Researcher: The target is Virion associated protein: MLGIFMKRPVDQLDYDIDFSRWLADGDTIASATAAVQPPESMVSAAEVITQPETVKVWLVDGVSGKTASIIVTATTAQRRVKQVEFQLRVRD

The starting antibody Fv, numbered sequentially along each chain, is: VH: EVQLVQSGAEVKKPGESLKISCKGSGYNFTDHMIGWVRQMPGKGLEWMGDIDPEYSDAYYSEKFKVQVTISADKSISTAYLQWSSLKASDTAMYYCARRDGGGSFRFDYWGQGTLVTVSS VL: DIVMTQTPLSLSVTPGQPASISCRSSQSLVLWNGNSFFHWYLQKPGQSPQLLIYEASNRFEGVPDRFSGSGSGTDFTLKISRVEAEDVGVYYCMQSLEDPETFGQGTKVEIK

Modelled complex:
């Protein structure tokens, strides 16, 4: 659990996840996905961008007062998989 | 050691303004939100709103949104709750409380409370 | 708004005996990963509230191990295995899942 963050409904914000401490030597991130739960939050992951040791997730929308879990799953070049989660409270 | 120290008790008349304070110490003030909680005499606890002191972003319970203003001055590690025109129904104990920075929005440390009495 | 309903509202306990307080929420307080946005607070007479249990089952630092929390979803329980004189006060449950965040009505615990 990376913690809990905030956004206003109209904000379009990027969130960086650093996997460098978990990655094996010589390994890099090959792909990543982001899921948002629950759907009632209306938060969307508009874009997921991978870099060798980090993943950037762009989050948009959301209903004021609701909390969403953002679940990021990274797959490495060496085929290891790690899932991390952070919380987002939408507030106007 | 984390401490939240609130300003002293207030006795006011209806229509007067008031600003009460909550000073945080023993931690990096801008790393944690501060919430305000009301306890009316003999009643339970009600969340009023929060302040994010890093960006001066205030968030309100809909019930209190037009009744109070929440603010902070991060240069002196202090959060504020204020009324422009007090009513007798504002008589209550008011607590500030710190949110845990990485968890589930729990209040981990509380101020000692400020009793506000509003009477004719 | 999420309604938090505590039972009982008042409890008289013989010193050294167990006590149990229930709290029910009007909707689930658990997100995808099983985290509970549910907490227990104690307000001792004349004092501000203090955190006892966070995320349903974790004791806050300095809280004696005679306090335990359990439950998930909508039904939560606080147990005190052996009530001591210092445990008197009003116990509140709280949900922190969505705005407005809400507390239960409180359970007053007394020694008889």
């Amino acid at each position: 659990m990376l913690g809990i963050f905030m956004k206003r409904p109209v904000d379009q914000l990027d969130y960086d996840i650093d996997f460098s401490r978990w990655l094996a030597d010589g390994d890099t991130i090959a792909s990543a996905t982001a899921a948002v739960q629950p759907p009632e939050s209306m938060v969307s992951a508009a874009e997921v961008i991978t870099q060798p040791e980090t993943v950037k997730v762009w989050l948009v929308d959301g209903v004021s007062g609701k909390t969403a879990s953002i679940i990021v799953t990274a797959t490495t070049a060496q085929r290891r998989v790690k899932q991390v989660e952070f919380q987002l409270r939408v507030r106007d | 050691e984390v401490q939240l120290v609130q300003s002293g008790a207030e006795v006011k008349k209806p229509g007067e303004s008031l600003k009460i304070s909550c000073k945080g110490s023993g931690y990096n003030f801008t790393d944690h939100m501060i919430g305000w909680v009301r306890q009316m005499p003999g009643k339970g606890l009600e969340w009023m709103g929060d302040i994010d002191p890093e960006y001066s972003d205030a968030y309100y319970s809909e019930k209190f949104k037009v009744q109070v203003t929440i603010s902070a001055d991060k240069s002196i590690s202090t959060a504020y709750l204020q009324w422009s025109s007090l009513k007798a129904s504002d008589t209550a104990m008011y607590y500030c409380a710190r949110r845990d920075g990485g968890g589930s929005f729990r209040f981990d440390y509380w101020g000692q409370g400020t009793l506000v009495t509003v009477s004719s | 708004d999420i309604v938090m309903t505590q039972t009982p509202l008042s409890l008289s306990v013989t010193p050294g005996q167990p006590a149990s307080i229930s709290c029910r929420s009007s909707q689930s307080l658990v997100l995808w990963n099983g985290n509970s946005f549910f907490h227990w607070y104690l307000q001792k007479p004349g004092q501000s509230p203090q955190l006892l249990i966070y995320e349903a089952s974790n004791r806050f630092e300095g809280v004696p191990d005679r306090f335990s929390g359990s439950g998930s979803g909508t039904d939560f329980t606080l147990k005190i295995s052996r009530v001591e004189a210092e445990d008197v006060g009003v116990y509140y449950c709280m949900q922190s899942l969505e705005d407005p965040e809400t507390f239960g009505q409180g359970t007053k615990v007394e020694i008889k």

Modeller: Every structure and binding outcome here is computed rather than measured.

Researcher: With H: and L: marking the binder's heavy and light chains, and target residues unprefixed, in which direction does H:G103F + L:D99N push predicted binding?

Modeller: Sharply downward, with no reliable pose. L:D99 originally forms salt bridges with R89 and R91 and a backbone hydrogen bond with G65, while H:G103 only grazes I4. Asparagine removes the charge and phenylalanine may crowd the loop, so either could be responsible. The start remains the running best.

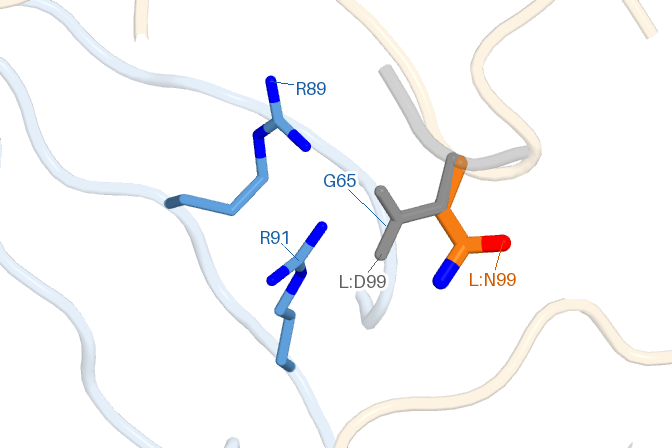
L:D99N beside G65, R89 and R91, with the old side chain gray, the new one orange and target residues blue. These views use one predicted model apiece and draw its polar contacts as dashes; the text counts only contacts that most of the models share.

Researcher: Predict the consequence of H:M33Q + L:W32T for target engagement.

Modeller: Probably stronger engagement, making this the running best. H:Q33 lies against M6 as methionine does. L:T32 gives up tryptophan's packing against Q37, I71 and E85, merely brushing Q37. Elsewhere, H:D50 meets M6, and H:A58 and H:Y59 reach R8. Those gains may outweigh the losses, but neither mutation can be credited alone.

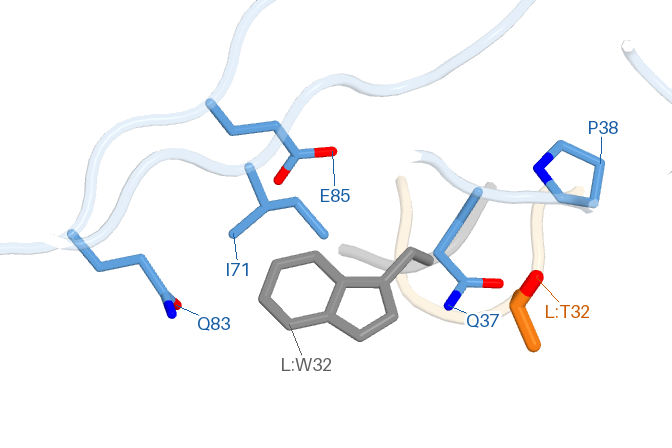
L:W32T with Q37, I71 and E85.

Researcher: Characterise the effect of H:G103L + L:D99P on binding.

Modeller: Very unfavourable: predicted binding suffers, and the complex cannot be placed confidently. Proline removes the carboxylate facing R89 and R91 and may distort the backbone pairing with G65. Leucine adds bulk where H:G103 skims G3, I4 and Q87. Neither is kept.

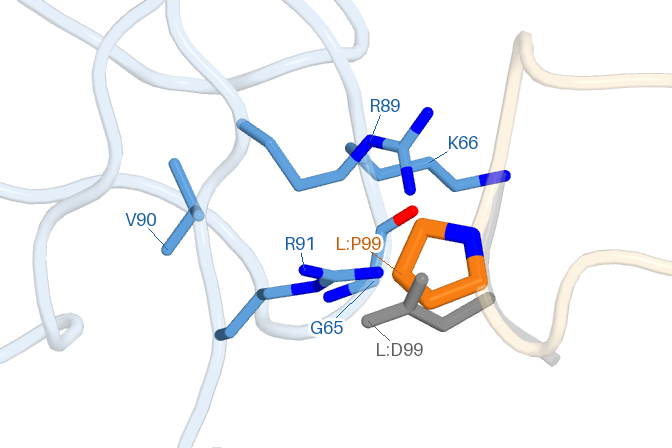
L:D99P near G65, R89 and R91.

Researcher: Does H:Y59V + H:F105N make a better or a worse binder?

Modeller: A far worse one in the prediction, lacking a dependable pose. In the running best, H:Y59 covers M6, R8 and R91, and H:F105 rests against I4, Q87 and R89. Aromatic rings offer broad surfaces to both hydrophobic side chains and arginines, which the smaller replacements probably cannot match.

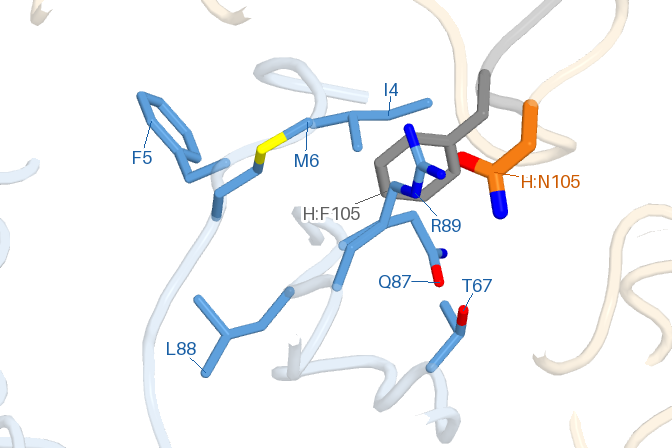
H:F105N with I4, M6, Q87 and R89.

Researcher: Which way does L:L31Y + L:L97D move predicted binding?

Modeller: Steeply downward, leaving no trustworthy pose. Beforehand, L:L31 touches P38, and the backbone of L:L97 hydrogen-bonds to T67 and R89. Aspartate could in principle keep backbone bonds, so the contacts leave the cause unclear; a disturbed CDR-L3 or a crowded tyrosine is possible.

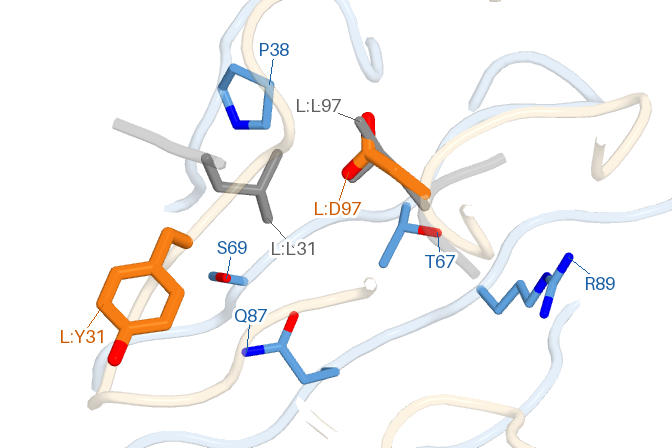
L:L31Y + L:L97D around P38, T67 and R89.

Researcher: What should L:F37W do to target engagement?

Modeller: Strengthen it, according to the prediction, and it joins the running best. Tryptophan keeps phenylalanine's contacts with T67 and Q87 and also reaches I4, suggesting that the larger ring fills this space better. Hydrogen bonds appear from H:Q33 to R91 and from L:T32 to E85, while H:F105 trades Q87 and R89 for R91.

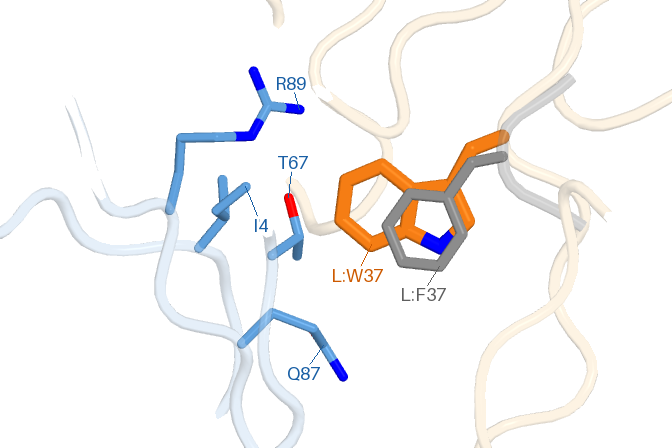
L:F37W beside I4, T67, Q87 and R89.

Researcher: How would you characterise L:W37F + L:E101Q?

Modeller: Strongly unfavourable for modelled binding, so L:W37 and L:E101 stay. Phenylalanine still touches I4, T67 and Q87, but glutamine loses the salt bridge to R89 and only skims R89 and R91. Heavy-chain contacts with R8 also thin out. Undoing the helpful tryptophan probably costs something, and neutralising an acid beside these arginines plausibly adds to it.

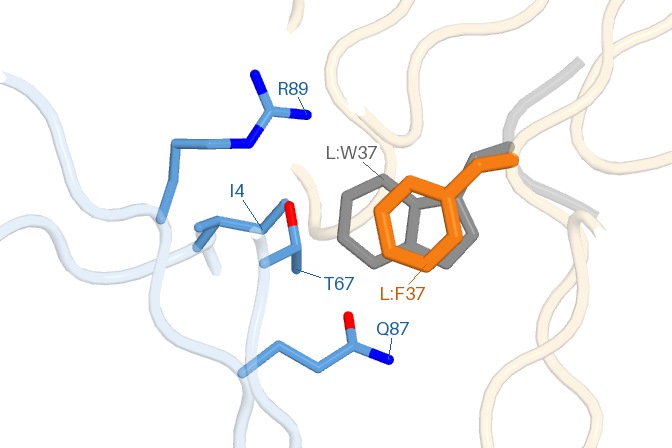
L:W37F with I4, T67, Q87 and R89.

Researcher: Is the binder better or worse with H:G103V + L:N33Y?

Modeller: Far worse, as computed. Both original residues make only glancing contact. Both replacements meet M1, and L:Y33 also packs against E85 and bonds to it through its backbone. However, H:Q33 loses M6 and R91, and H:A58 loses R8. The added bulk may shift the binder away from more useful contacts.

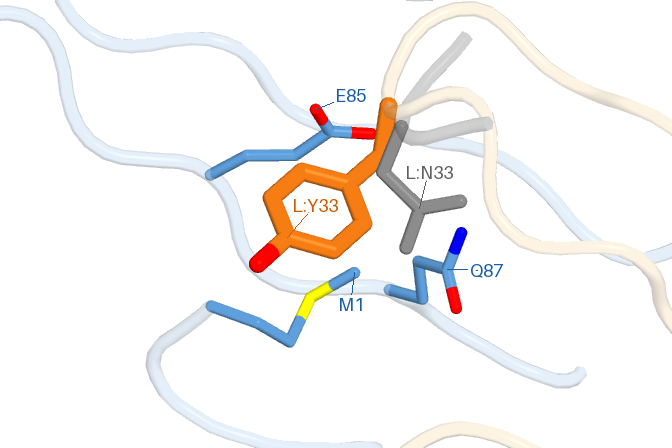
L:N33Y near M1, E85 and Q87.

Researcher: In which direction does H:F105L push binding?

Modeller: Nowhere; predicted binding stays about level, and H:F105 is retained. Leucine preserves packing with I4 and M6 but not R91. That arginine also loses its bond to H:Q33 and gains a salt bridge with L:E101. A sizeable hydrophobic side chain seems sufficient here, even without a ring.

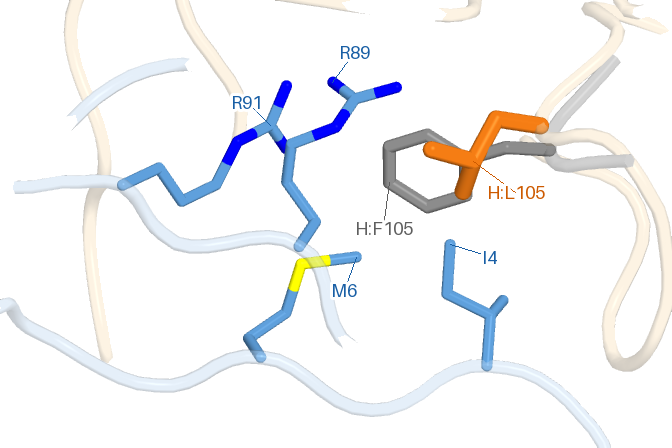
H:F105L among I4, M6, R89 and R91.

Researcher: Predict what L:L31F + L:T32W means for engagement.

Modeller: Probably stronger engagement, and this becomes the running best. L:F31 keeps leucine's contact with T67. The restored L:W32 retains threonine's contacts with Q37 and I71 and a hydrogen bond to S69, loses the bond to E85, and adds packing against P38 and S69. H:Q33 switches its hydrogen bond from R91 to the backbone of I4. Broader coverage may help, but tryptophan's earlier removal also comes in an improved design, so its own contribution is unresolved.

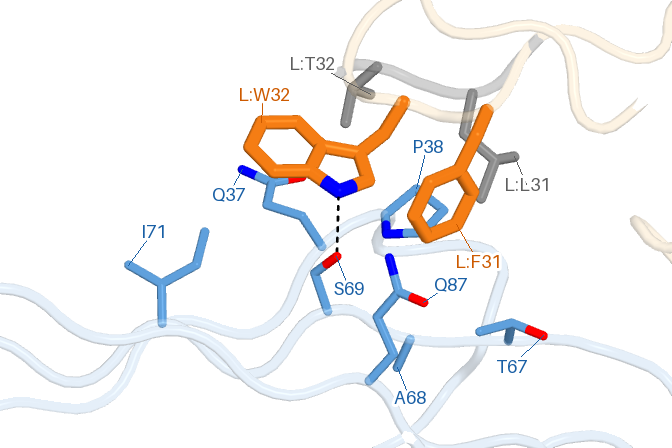
L:L31F + L:T32W with Q37, P38, T67, S69 and I71.

Researcher: What is the effect of H:Q33F + L:E98A on binding?

Modeller: Highly unfavourable in the prediction. H:F33 packs against F5 and M6 but cannot make glutamine's hydrogen bond to I4. L:A98 loses the salt bridge to K66 and has no lasting target contact. The new packing apparently fails to repay these polar losses, though their shares are unknown.

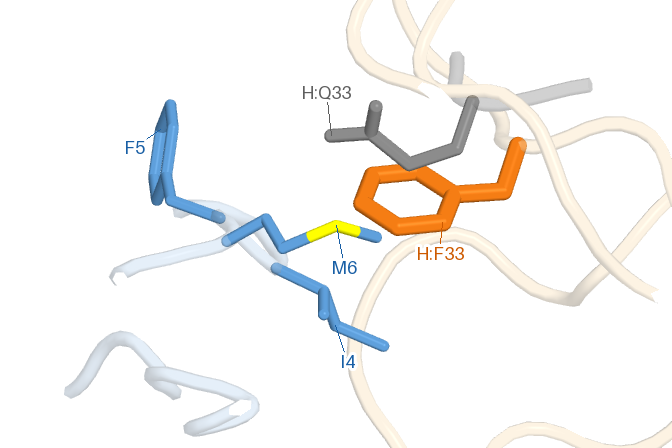
H:Q33F beside I4, F5 and M6.

Researcher: Does L:D99Y give a better or a worse binder?

Modeller: A much worse predicted binder, without a credible pose. This mutation isolates the aspartate that pairs with G65 and bridges R89 and R91. Tyrosine is neutral and much larger. Together with the asparagine and proline designs, this suggests that the site needs a compact acid.

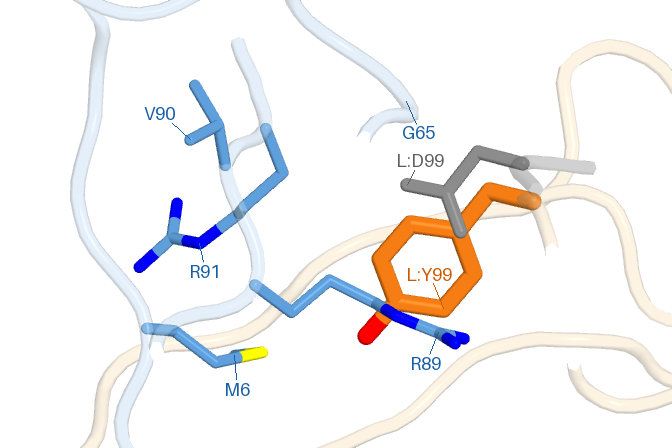
L:D99Y with G65, R89 and R91.

Researcher: Where does L:E98R take predicted binding?

Modeller: Downward, so glutamate stays. Arginine still lies against K66, but the salt bridge gives way to neighbouring positive charges. Since packing survives, charge is the likely explanation.

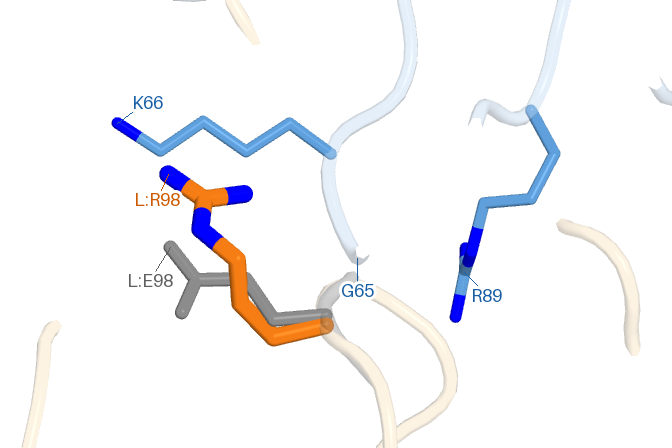
L:E98R near G65, K66 and R89.

Researcher: What consequence do you expect from L:S96Y?

Modeller: Probably weaker engagement, leaving the running best unchanged. Serine and tyrosine both hydrogen-bond to R89 through the backbone, and L:F31 even gains contact with P38. The contacts do not explain the predicted decline.

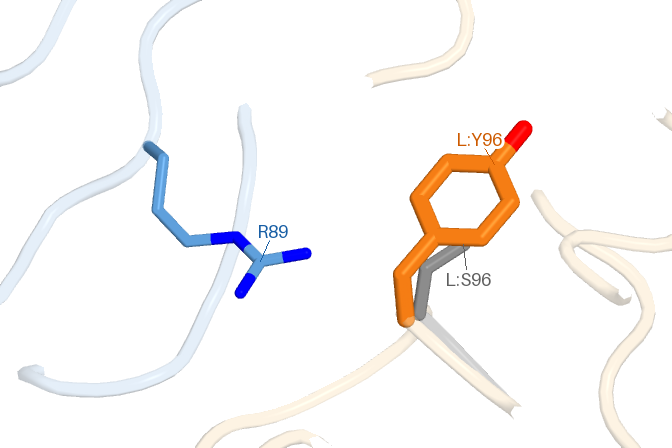
L:S96Y beside R89.

Researcher: Characterise the effect of H:Y59W.

Modeller: Neutral: computed binding is essentially unaltered, and H:Y59 stays. Either ring covers M6, K7, R8, R91 and D92. Tryptophan adds a hydrogen bond to the backbone of R91, but H:F105 loses M6 and R91, so gains and losses may cancel.

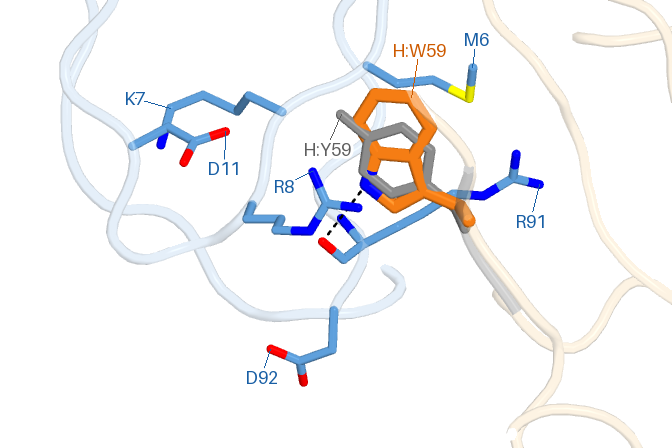
H:Y59W with M6, K7, R8, R91 and D92.

Researcher: Which design is best overall?

Modeller: The one carrying H:M33Q + L:L31F + L:F37W, with L:W32 back in place. It has a confidently modelled interface and is predicted to bind far better than the start: VH: EVQLVQSGAEVKKPGESLKISCKGSGYNFTDHQIGWVRQMPGKGLEWMGDIDPEYSDAYYSEKFKVQVTISADKSISTAYLQWSSLKASDTAMYYCARRDGGGSFRFDYWGQGTLVTVSS VL: DIVMTQTPLSLSVTPGQPASISCRSSQSLVFWNGNSWFHWYLQKPGQSPQLLIYEASNRFEGVPDRFSGSGSGTDFTLKISRVEAEDVGVYYCMQSLEDPETFGQGTKVEIK

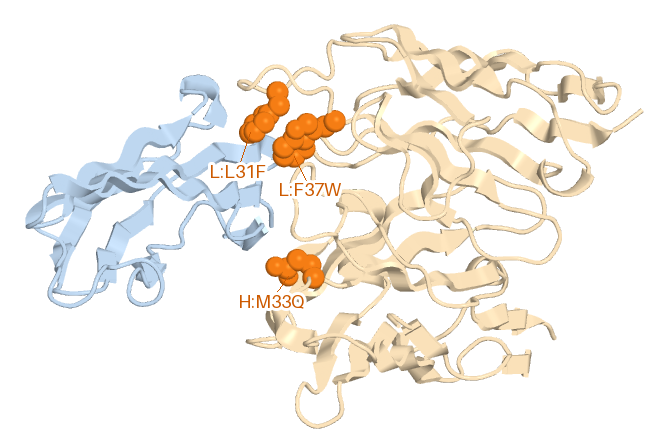
The whole final complex, with the target pale blue, the binder pale orange and side chains that differ from the start as orange spheres.

Researcher: What does this target want from a binder?

Modeller: The predictions favour acids facing its basic residues: L:D99 at R89 and R91, L:E98 at K66, and probably L:E101 beside the same arginines. H:D50 and H:D57 pair with R91 and R8, though neither is varied.

Around those charges they favour broad packing: tryptophan at L:37 against T67 and Q87, tyrosine or tryptophan at H:59 across M6, R8 and R91, and phenylalanine or leucine at H:105 against I4 and M6. The hydrogen-bonding H:Q33 and the aromatic L:F31 and L:W32 also fit, although their support comes only from paired mutations.

They argue against removing or reversing the CDR-L3 charges, shrinking H:59 and H:105 together, and placing tyrosine at L:96. Glycine looks safest at H:103, though it is never replaced alone. Extra contacts are not enough to improve predicted binding, especially when existing salt bridges or hydrogen bonds are lost.